Researcher: A phenylalanine in a loop marks this site on the target, a DUF2237 domain-containing protein from Dothideomycetes.

The target sequence: MSKSLNVLKQPLALHSTSPMTGYLRTGYCEVPASDFGNHSIAAEVTEEFLDFSARQGNDLRPIPGMKGGCKWCLCASRWLEAFQAKDREPAGEKIVPKVWLGATNEKALGKVRLEDLRGFAVDGDKQ

The starting minibinder, our first parent sequence: DEEIEKKIEKFLEKIKKKYKSVKVKAIPDGNEGGYRYHLIGIKDEDLKKIQKEIKEFAKKNNLKAAVLKIPYPENSPNGHMIELMIFPQ

Predicted complex (target, then binder):
């Protein structure tokens, strides 16, 4: 069980153990001080995100099992980058990963707004 | 695999010798079969060259490499950072 809080200020939930994700490879989107990338966003990537992010220097596709639908703890700024580009990109909103608010570390809020995350959330708090 | 790890370390030593500003730190990956490193202090002019050399090394050795530019303040005195993950096959 993680001691970290999610973006709703509740105990951080597990994101994925298949693949085993998280900076510390615990399945939780933990963000220790050594995590300069702030891997706080509990995401489900799309193929469109993988293609877009690869063009930005973040090509995750070599990771075993990485394809659309894969759960991964993303750098907060990489999620934000996709969110901000969606109106310019041909694939539109498809480039923005879905997120689990319950599994997204509260440190994401230093980079992204909660209401923007809510717009792509698949879990719990959306009413 | 000890042989794969030695090949990677030899390659990374060549990188450090060629690009003297670059520091390399091995990061525990917590799982078997993967090797993870941070390359720190990469100058603007060296970033694309280093990315290309890593990809060529991986291809020559039948390895998969995720060569991830870590978001970083543009004017950082510490240069660019790459998170490198290498997998067998």
């Amino acid at each position: 069980m993680s001691k970290s809080l999610n973006v709703l200020k509740q105990p951080l939930a597990l994101h994925s153990t298949s693949p085993m994700t998280g900076y510390l490879r615990t399945g939780y989107c933990e963000v220790p001080a050594s995590d300069f990338g702030n891997h706080s966003i509990a995401a489900e990537v799309t193929e469109e995100f993988l293609d877009f992010s690869a063009r930005q220097g973040n090509d995750l596709r070599p990771i075993p099992g990485m394809k659309g639908g894969c759960k991964w703890c993303l750098c907060a700024s990489r999620w934000l980058e996709a969110f901000q580009a969606k109106d310019r990109e041909p694939a539109g909103e498809k480039i923005v990963p879905k997120v689990w608010l319950g599994a997204t570390n509260e440190k994401a809020l230093g980079k992204v707004r909660l209401e923007d995350l809510r717009g792509f959330a698949v879990d719990g708090d959306k009413q | 695999d000890e042989e794969i790890e030695k090949k990677i370390e030899k390659f990374l030593e060549k990188i450090k010798k060629k690009y003297k500003s670059v520091k390399v730190k091995a990061i525990p990956d917590g799982n078997e079969g993967g090797y993870r490193y941070h390359l720190i202090g990469i100058k603007d002019e060296d970033l694309k060259k280093i990315q290309k050399e890593i990809k060529e090394f991986a291809k020559k050795n039948n390895l998969k490499a995720a060569v991830l530019k870590i978001p970083y303040p543009e004017n950082s005195p510490n240069g660019h950072m790459i998170e490198l993950m290498i997998f067998p096959q």

Modeller: That is target Phe36, which meets binder Met81. Nearby, the binder's third strand runs along the target loop from Gly57 to Pro62. All structures and binding effects here are computed rather than measured, and may be mistaken.

Researcher: Binder Arg36 hydrogen-bonds to target Tyr23's backbone, and binder Leu68 rests against target Asn58, Asp59 and Leu60. Should lysine in place of Arg36 and phenylalanine in place of Leu68 weaken binding?

Modeller: Yes, predicted binding is far worse, with no reliable placement on the target. Both contacts may be disturbed.

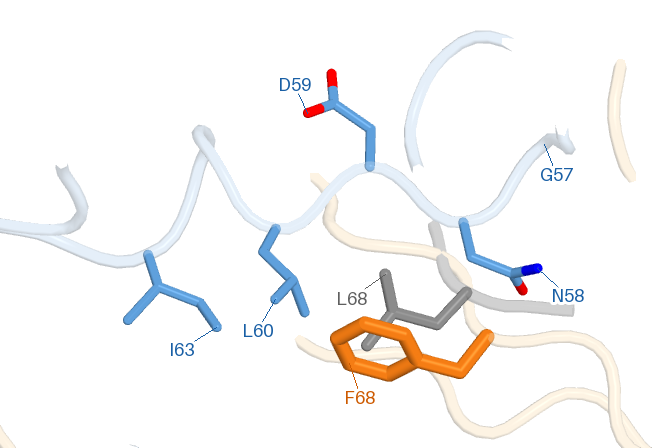
Phenylalanine in place of Leu68, with the old side chain gray, the new one orange, and target residues including Asn58 and Leu60 blue. Dashes in these pictures mark polar contacts in a single prediction; a bond that most other predictions lack is treated as absent in the text.

Researcher: Any penalty from aspartate in place of Asn31 and glycine in place of Ala66? Asn31 grazes target Met20 and Arg25; Ala66 sits against target Pro62.

Modeller: Yes, a large predicted penalty. Glycine only skims Pro62, and packing on target Asp59 and Arg78 disappears. Losing the methyl group may loosen the strand.

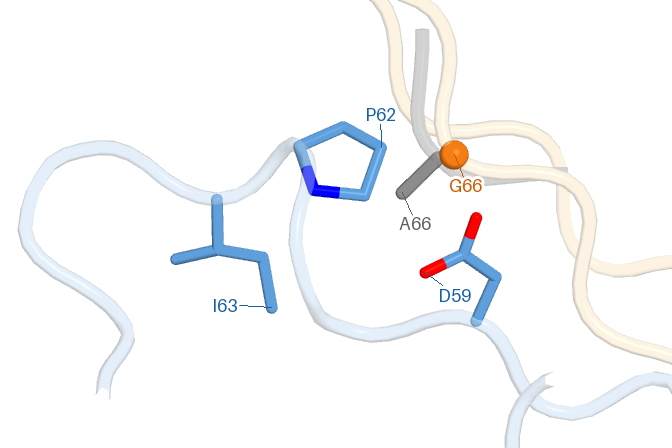
Glycine in place of Ala66, beside target Asp59, Pro62 and Ile63.

Researcher: Take glutamate in place of Ala65, isoleucine in place of Leu68, and valine in place of both Ala66 and Ile70. Ala65 brushes target Pro62, and Ile70 target Phe36 and Gly37. How well does this mutant bind?

Modeller: Far less well, by prediction. Val66 adds target Ile63, but Ile68 keeps only target Leu60. Branching near the backbone may fit poorly here.

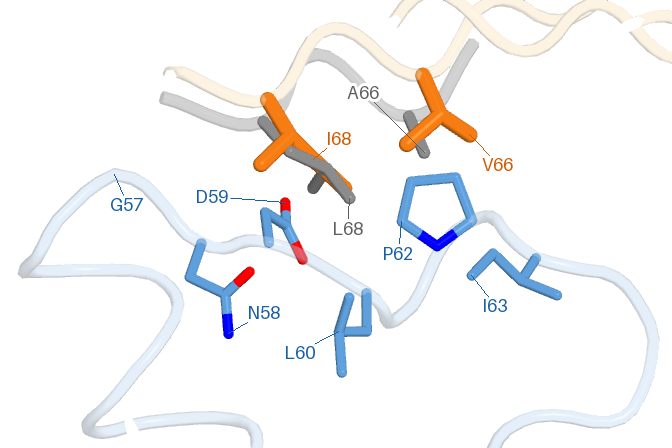
Isoleucine in place of Leu68 and valine in place of Ala66, beside target Leu60, Pro62 and Ile63.

Researcher: Binder Pro71 lies against target Ser77 and Arg78, and binder Met85 against target Ile63. Should histidine in place of Pro71 and lysine in place of Met85 hurt?

Modeller: Yes, much weaker binding is expected. No dependable complex emerges to explain why.

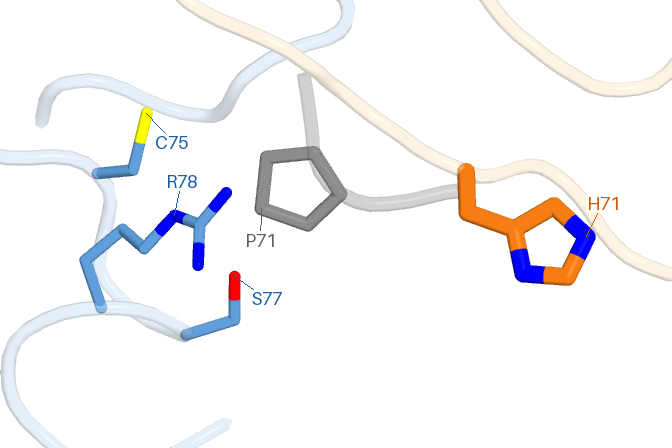
Histidine in place of Pro71, overlaid on the parent pose near target Ser77 and Arg78.

Researcher: Any penalty from phenylalanine in place of Asn31, valine in place of Arg36, isoleucine in place of Ala66 and alanine in place of Leu68? The originals face the target loops around Tyr23 and Leu60.

Modeller: Yes, a heavy computed penalty, and the pose is uncertain. Disturbing both patches together may be responsible.

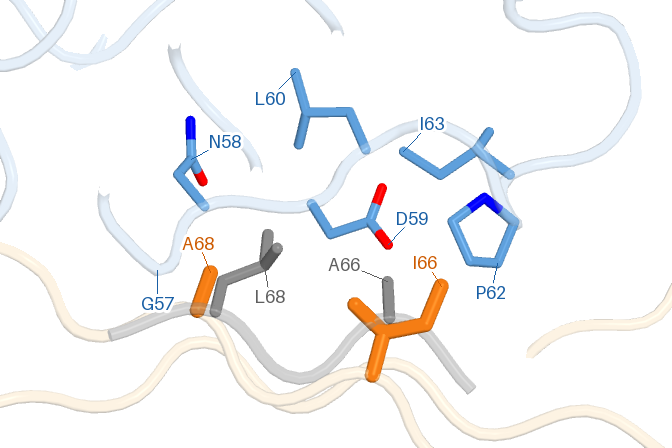
Isoleucine in place of Ala66 and alanine in place of Leu68, near target Leu60 and Pro62.

Researcher: How is binding with phenylalanine in place of His38, glutamine in place of Leu68, isoleucine in place of Glu83 and lysine in place of Pro88? His38 meets target Tyr23, Glu83 grazes target Tyr23 and His39, and Pro88 has no lasting contact.

Modeller: Predicted to be weaker. Phe38 keeps Tyr23, while Gln68 hydrogen-bonds to His39 but leaves target Asn58 and Asp59. Gains elsewhere, including a backbone bond to Asp59, apparently cannot compensate.

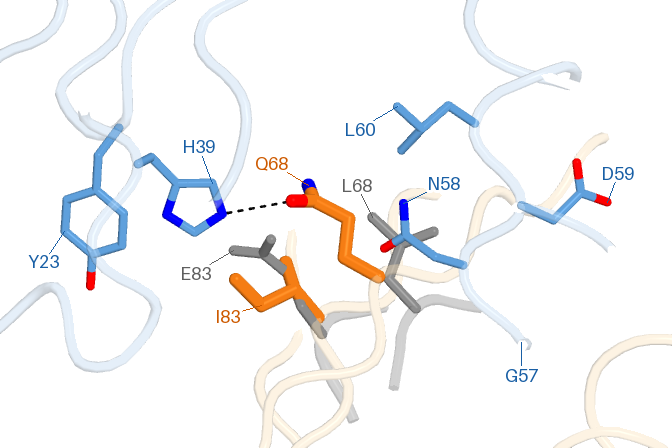
Glutamine in place of Leu68 and isoleucine in place of Glu83, near target His39 and Leu60.

Researcher: Should glycine in place of Asn31, leucine in place of Glu32, aspartate in place of His38 and arginine in place of Lys69 weaken binding? Glu32 touches nothing steadily; Lys69's backbone bonds to target Gly57 and Arg78.

Modeller: No, it is predicted to bind better, and becomes the parent sequence. Leu32 settles against target Arg25 and Trp72. Asp38 hydrogen-bonds to target Tyr23, Arg69 adds target Gln56's backbone, and binder Glu83 bonds to target His39. Both nonpolar and polar gains may help, but no mutation is isolated.

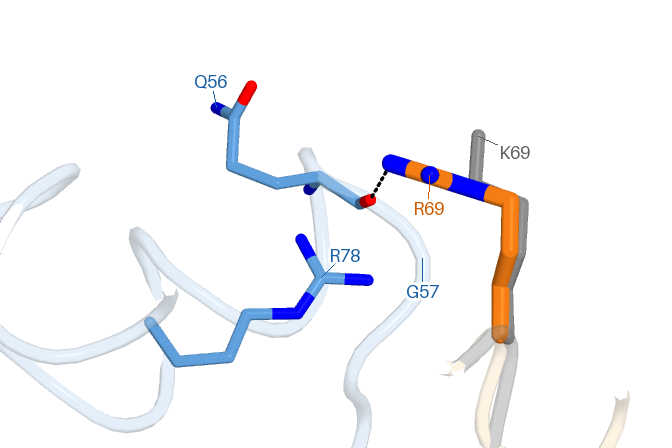
Arginine in place of Lys69, with target Gln56, Gly57 and Arg78.

Researcher: Any penalty from alanine in place of Arg36 and valine in place of Met85? Arg36 now touches target Tyr23 and Arg25; Met85 still meets target Ile63.

Modeller: Yes, a large modelled penalty. Neither shorter side chain holds the target, and binder Leu32 loses target Trp72. Arginine's reach may steady that patch.

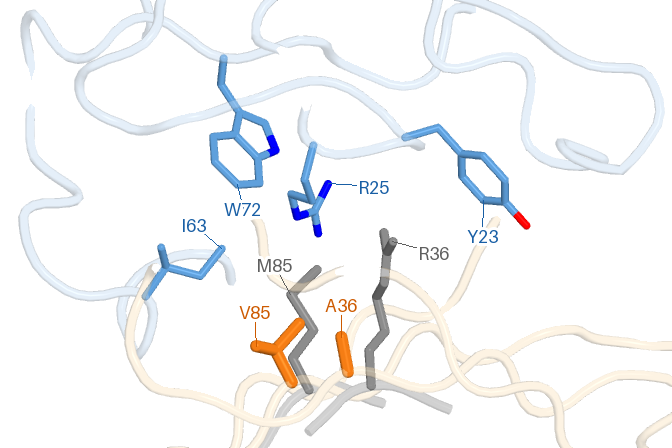
Alanine in place of Arg36 and valine in place of Met85, with target Tyr23, Arg25 and Ile63.

Researcher: How is binding after asparagine in place of Ile27, glutamate in place of Ala66, methionine in place of Leu68 and aspartate in place of Glu83? Ile27 skims target Tyr23; the others hold target His39 and the Leu60 loop.

Modeller: Predicted to be far poorer, without a trustworthy pose. A larger, charged residue may suit target Pro62 badly.

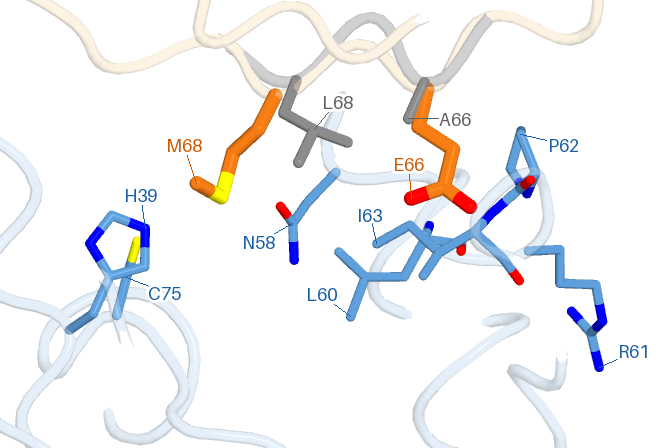
Methionine in place of Leu68 and glutamate in place of Ala66, overlaid on the parent pose near target Leu60 and Pro62.

Researcher: Should threonine in place of Asp29, arginine in place of Lys64, glutamate in place of Pro73 and leucine in place of Met81 hurt? Asp29 forms a salt bridge with target Arg25, Lys64 brushes target Pro62, and the others adjoin target Phe36.

Modeller: No, predicted binding is about the same, so the parent sequence stays. The bridge goes, Leu81 keeps Phe36, and Glu73 meets target Asn38 and hydrogen-bonds to target Ser77. Gains and losses may cancel.

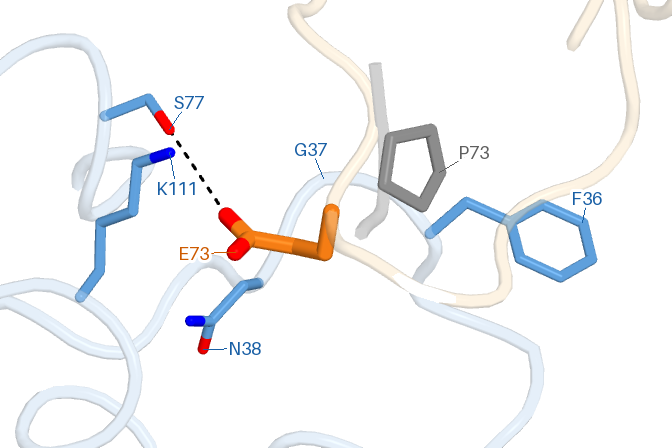
Glutamate in place of Pro73, near target Phe36, Asn38 and Ser77.

Researcher: Any penalty from arginine in place of Leu68, on the target's Leu60 loop, and asparagine in place of Ile70, lightly touching target Phe36, Gly37, His39 and Cys75?

Modeller: Yes, a large one is predicted. Arg68 keeps leucine's partners, so contacts alone don't explain it. Partly burying a charge may be costly.

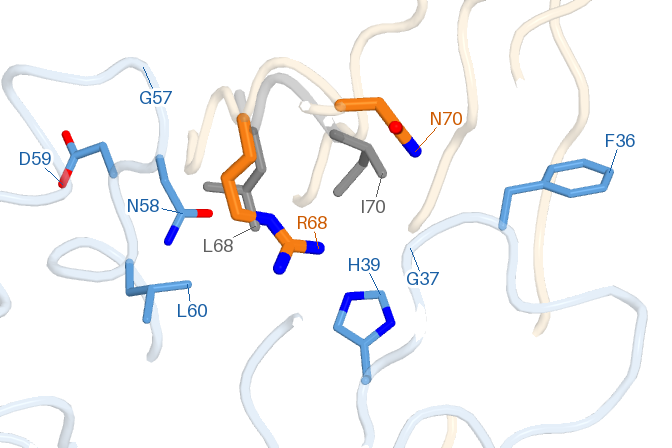
Arginine in place of Leu68 and asparagine in place of Ile70, near target Phe36, Asn58 and Leu60.

Researcher: How is binding with tryptophan in place of Leu32, leucine in place of Ala66, arginine in place of Glu83 and phenylalanine in place of Met85? Their target partners include Trp72, Pro62, His39 and Ile63, respectively.

Modeller: Expected to be much weaker, with no settled pose. Every replacement is larger, so crowding is plausible.

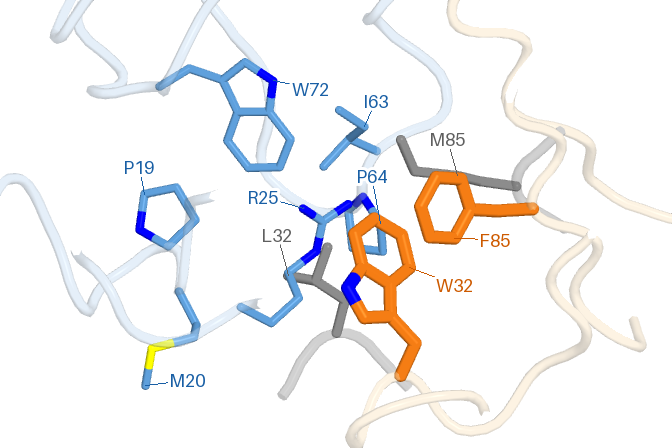
Tryptophan in place of Leu32 and phenylalanine in place of Met85, near target Arg25, Ile63 and Trp72.

Researcher: Should aspartate in place of Glu83 and valine in place of Phe87 weaken binding? Glu83 bonds to target His39; Phe87 covers target Pro62, Ile63 and Pro64.

Modeller: Yes, predicted binding is worse. Asp83 loses the hydrogen bond and Val87 retains only Pro64. Both seem too short.

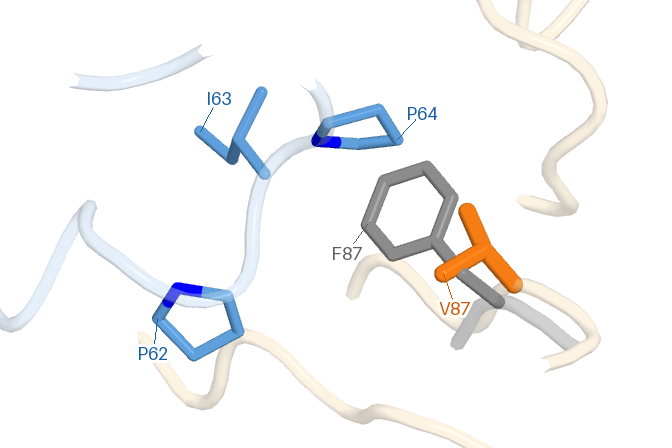
Valine in place of Phe87, beside target Pro62, Ile63 and Pro64.

Researcher: Any penalty from glutamate in place of Asp38, tyrosine in place of Ala66, valine in place of Leu68 and histidine in place of Arg69? Asp38 holds target Tyr23; the rest line the target's Leu60 loop.

Modeller: Yes, a steep predicted penalty. Glu38 keeps its bond and Tyr66 gains packing, but Val68 retains only target Asn58, and His69 loses target Gln56 and Gly57. The strand may be displaced.

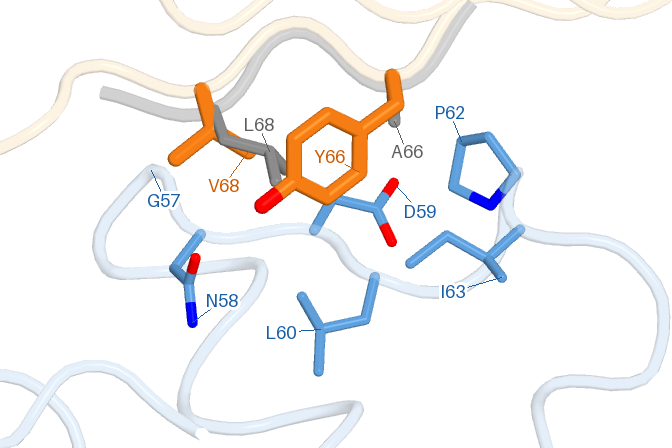
Tyrosine in place of Ala66 and valine in place of Leu68, near target Asn58, Leu60 and Pro62.

Researcher: How is binding after proline in place of Leu32, lysine in place of Arg69, and phenylalanine in place of both Leu68 and Glu83? Their target partners include Trp72, Gly57, Asp59 and His39, respectively.

Modeller: Far weaker, as modelled. Pro32 loses contact, Phe68 misses Asp59, and the Gly57 and His39 hydrogen bonds vanish. The rings still pack, but may disrupt the polar pairing.

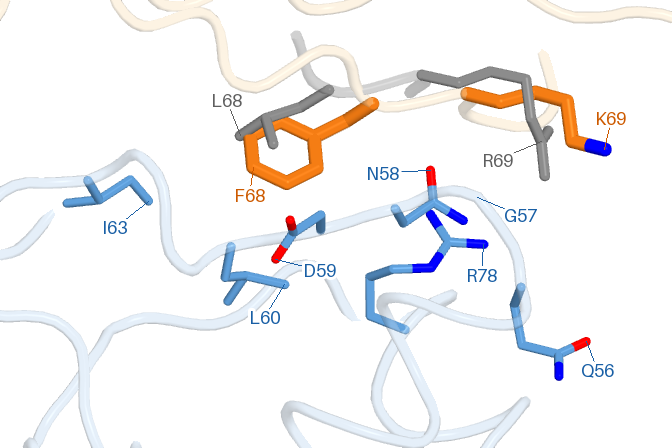
Phenylalanine in place of Leu68 and lysine in place of Arg69, near target Gly57, Asn58 and Leu60.

Researcher: Should methionine in place of Lys64 and leucine in place of Arg69 hurt? Lys64 grazes target Pro62; Arg69 bonds to target Gln56, Gly57 and Arg78.

Modeller: No, computed binding roughly matches the parent sequence, which stays. Met64 leans on Pro62, and Leu69 loses Gln56 but keeps both backbone bonds. Those probably matter more than the side chain.

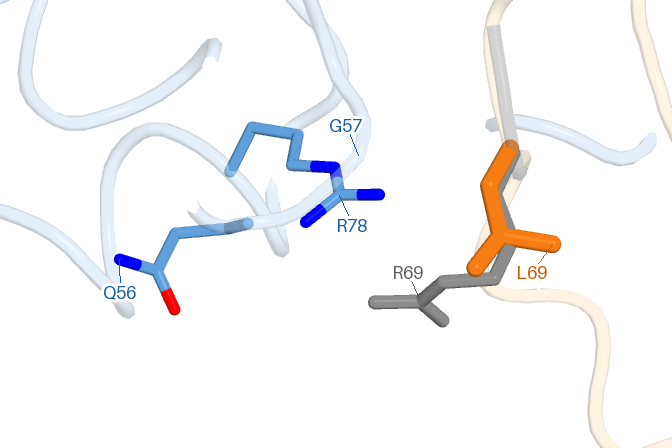
Leucine in place of Arg69, with target Gln56, Gly57 and Arg78.

Researcher: Any penalty from proline in place of Leu32, asparagine in place of Asp38, glutamate in place of Lys64 and tryptophan in place of Arg69? Their target neighbours include Trp72, Tyr23, Pro62 and Gly57, respectively.

Modeller: None predicted, and no bonus either, so nothing carries forward. Asn38 keeps the Tyr23 bond and Trp69 both backbone bonds. Pro32 loses contact, as does binder Ala66 with Pro62, perhaps offset by a salt bridge from binder Glu74 to target Lys111.

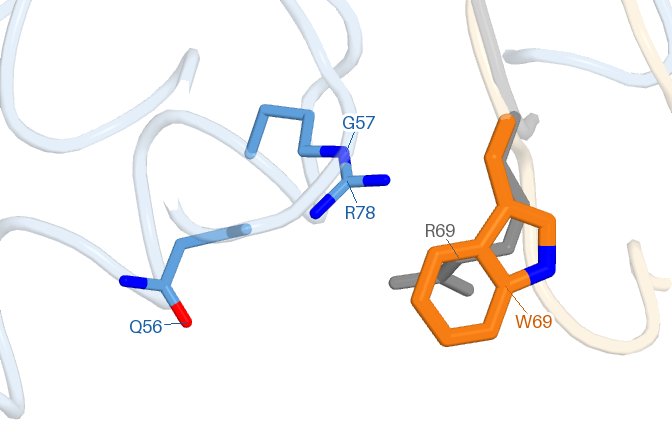
Tryptophan in place of Arg69, with target Gln56, Gly57 and Arg78.

Researcher: How is binding with alanine in place of Arg36 and serine in place of Leu68, which hold the target's Tyr23 and Leu60 loops?

Modeller: Predicted to be far worse. Ala36 makes no lasting contact, and Ser68 hydrogen-bonds to target Asn58, apparently a poor exchange for leucine's packing.

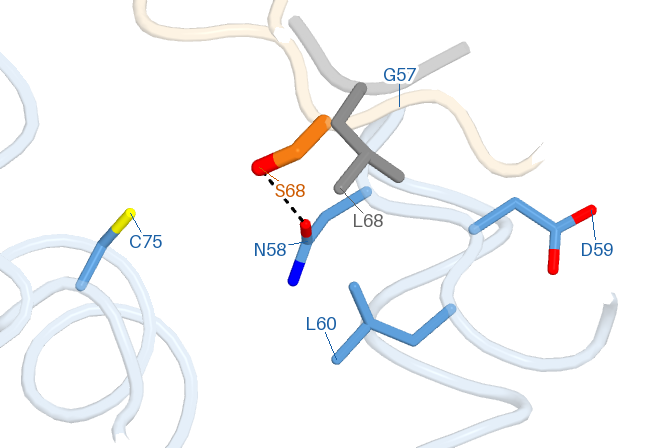
Serine in place of Leu68, near target Asn58, Asp59 and Leu60.

Researcher: Should leucine in place of Pro71 and proline in place of Met85 weaken binding? Pro71 meets target Ser77 and Arg78, and Met85 target Ile63.

Modeller: No, it is expected to bind better, and both mutations are kept. Leu71 retains both partners, reaches target Glu81 and adds a backbone bond to Ser77. The backbones of binder Tyr72 and Glu74 bond to target Lys111 and Phe36, respectively. Pro85 loses contact, so a better-seated binder loop is the likelier cause, though neither mutation is isolated.

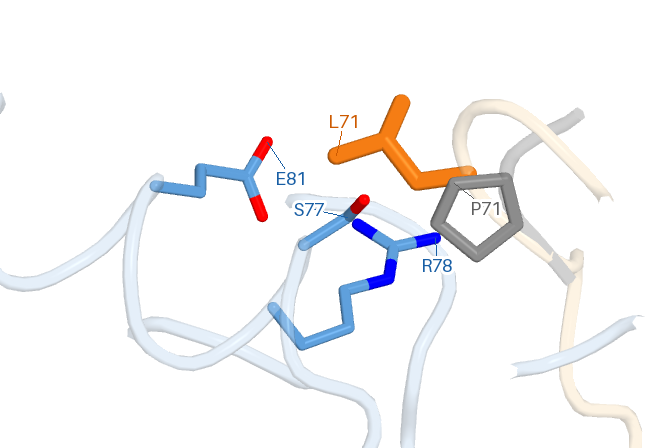
Leucine in place of Pro71, with target Ser77, Arg78 and Glu81.

Researcher: Which design is best overall?

Modeller: That last mutant, predicted to bind better than the start. It carries Gly31, Leu32, Asp38, Arg69, Leu71 and Pro85.

Its sequence: DEEIEKKIEKFLEKIKKKYKSVKVKAIPDGGLGGYRYDLIGIKDEDLKKIQKEIKEFAKKNNLKAAVLRILYPENSPNGHMIELPIFPQ

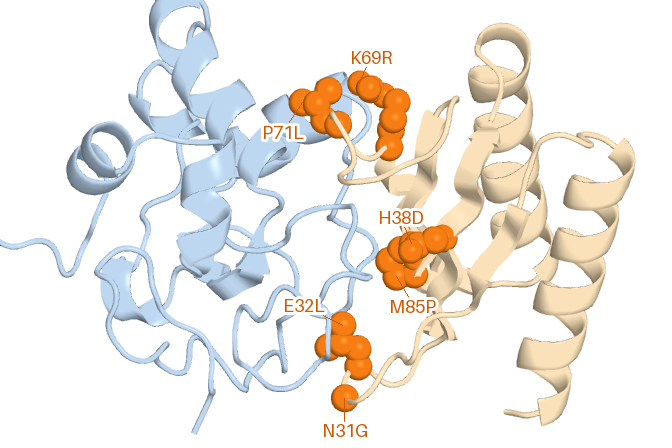
The final complex, target pale blue and binder pale orange, with side chains differing from the start as orange spheres.

Researcher: So what does this target want?

Modeller: The predictions favor a binder strand fitted closely to the target's Leu60 loop, with leucine at 68, a small alanine at 66, and backbone bonds from 69, where several side chains serve. They also favor binder Arg36 reaching target Tyr23, binder Glu83 reaching target His39, and binder Phe87 covering target Ile63 and Pro64. Leucine at 71 suits the target helix at Ser77 and Arg78, with the following binder loop gathered around target Phe36.

They argue against replacing binder Arg36, Ala66, Leu68 or Glu83: every mutant doing so fares worse, though always alongside other mutations. Binder positions 32, 38, 64 and 85 allow some change. Above all, avoid extra bulk or charge at 66 and 68, and avoid trading Leu68's packing for a hydrogen bond.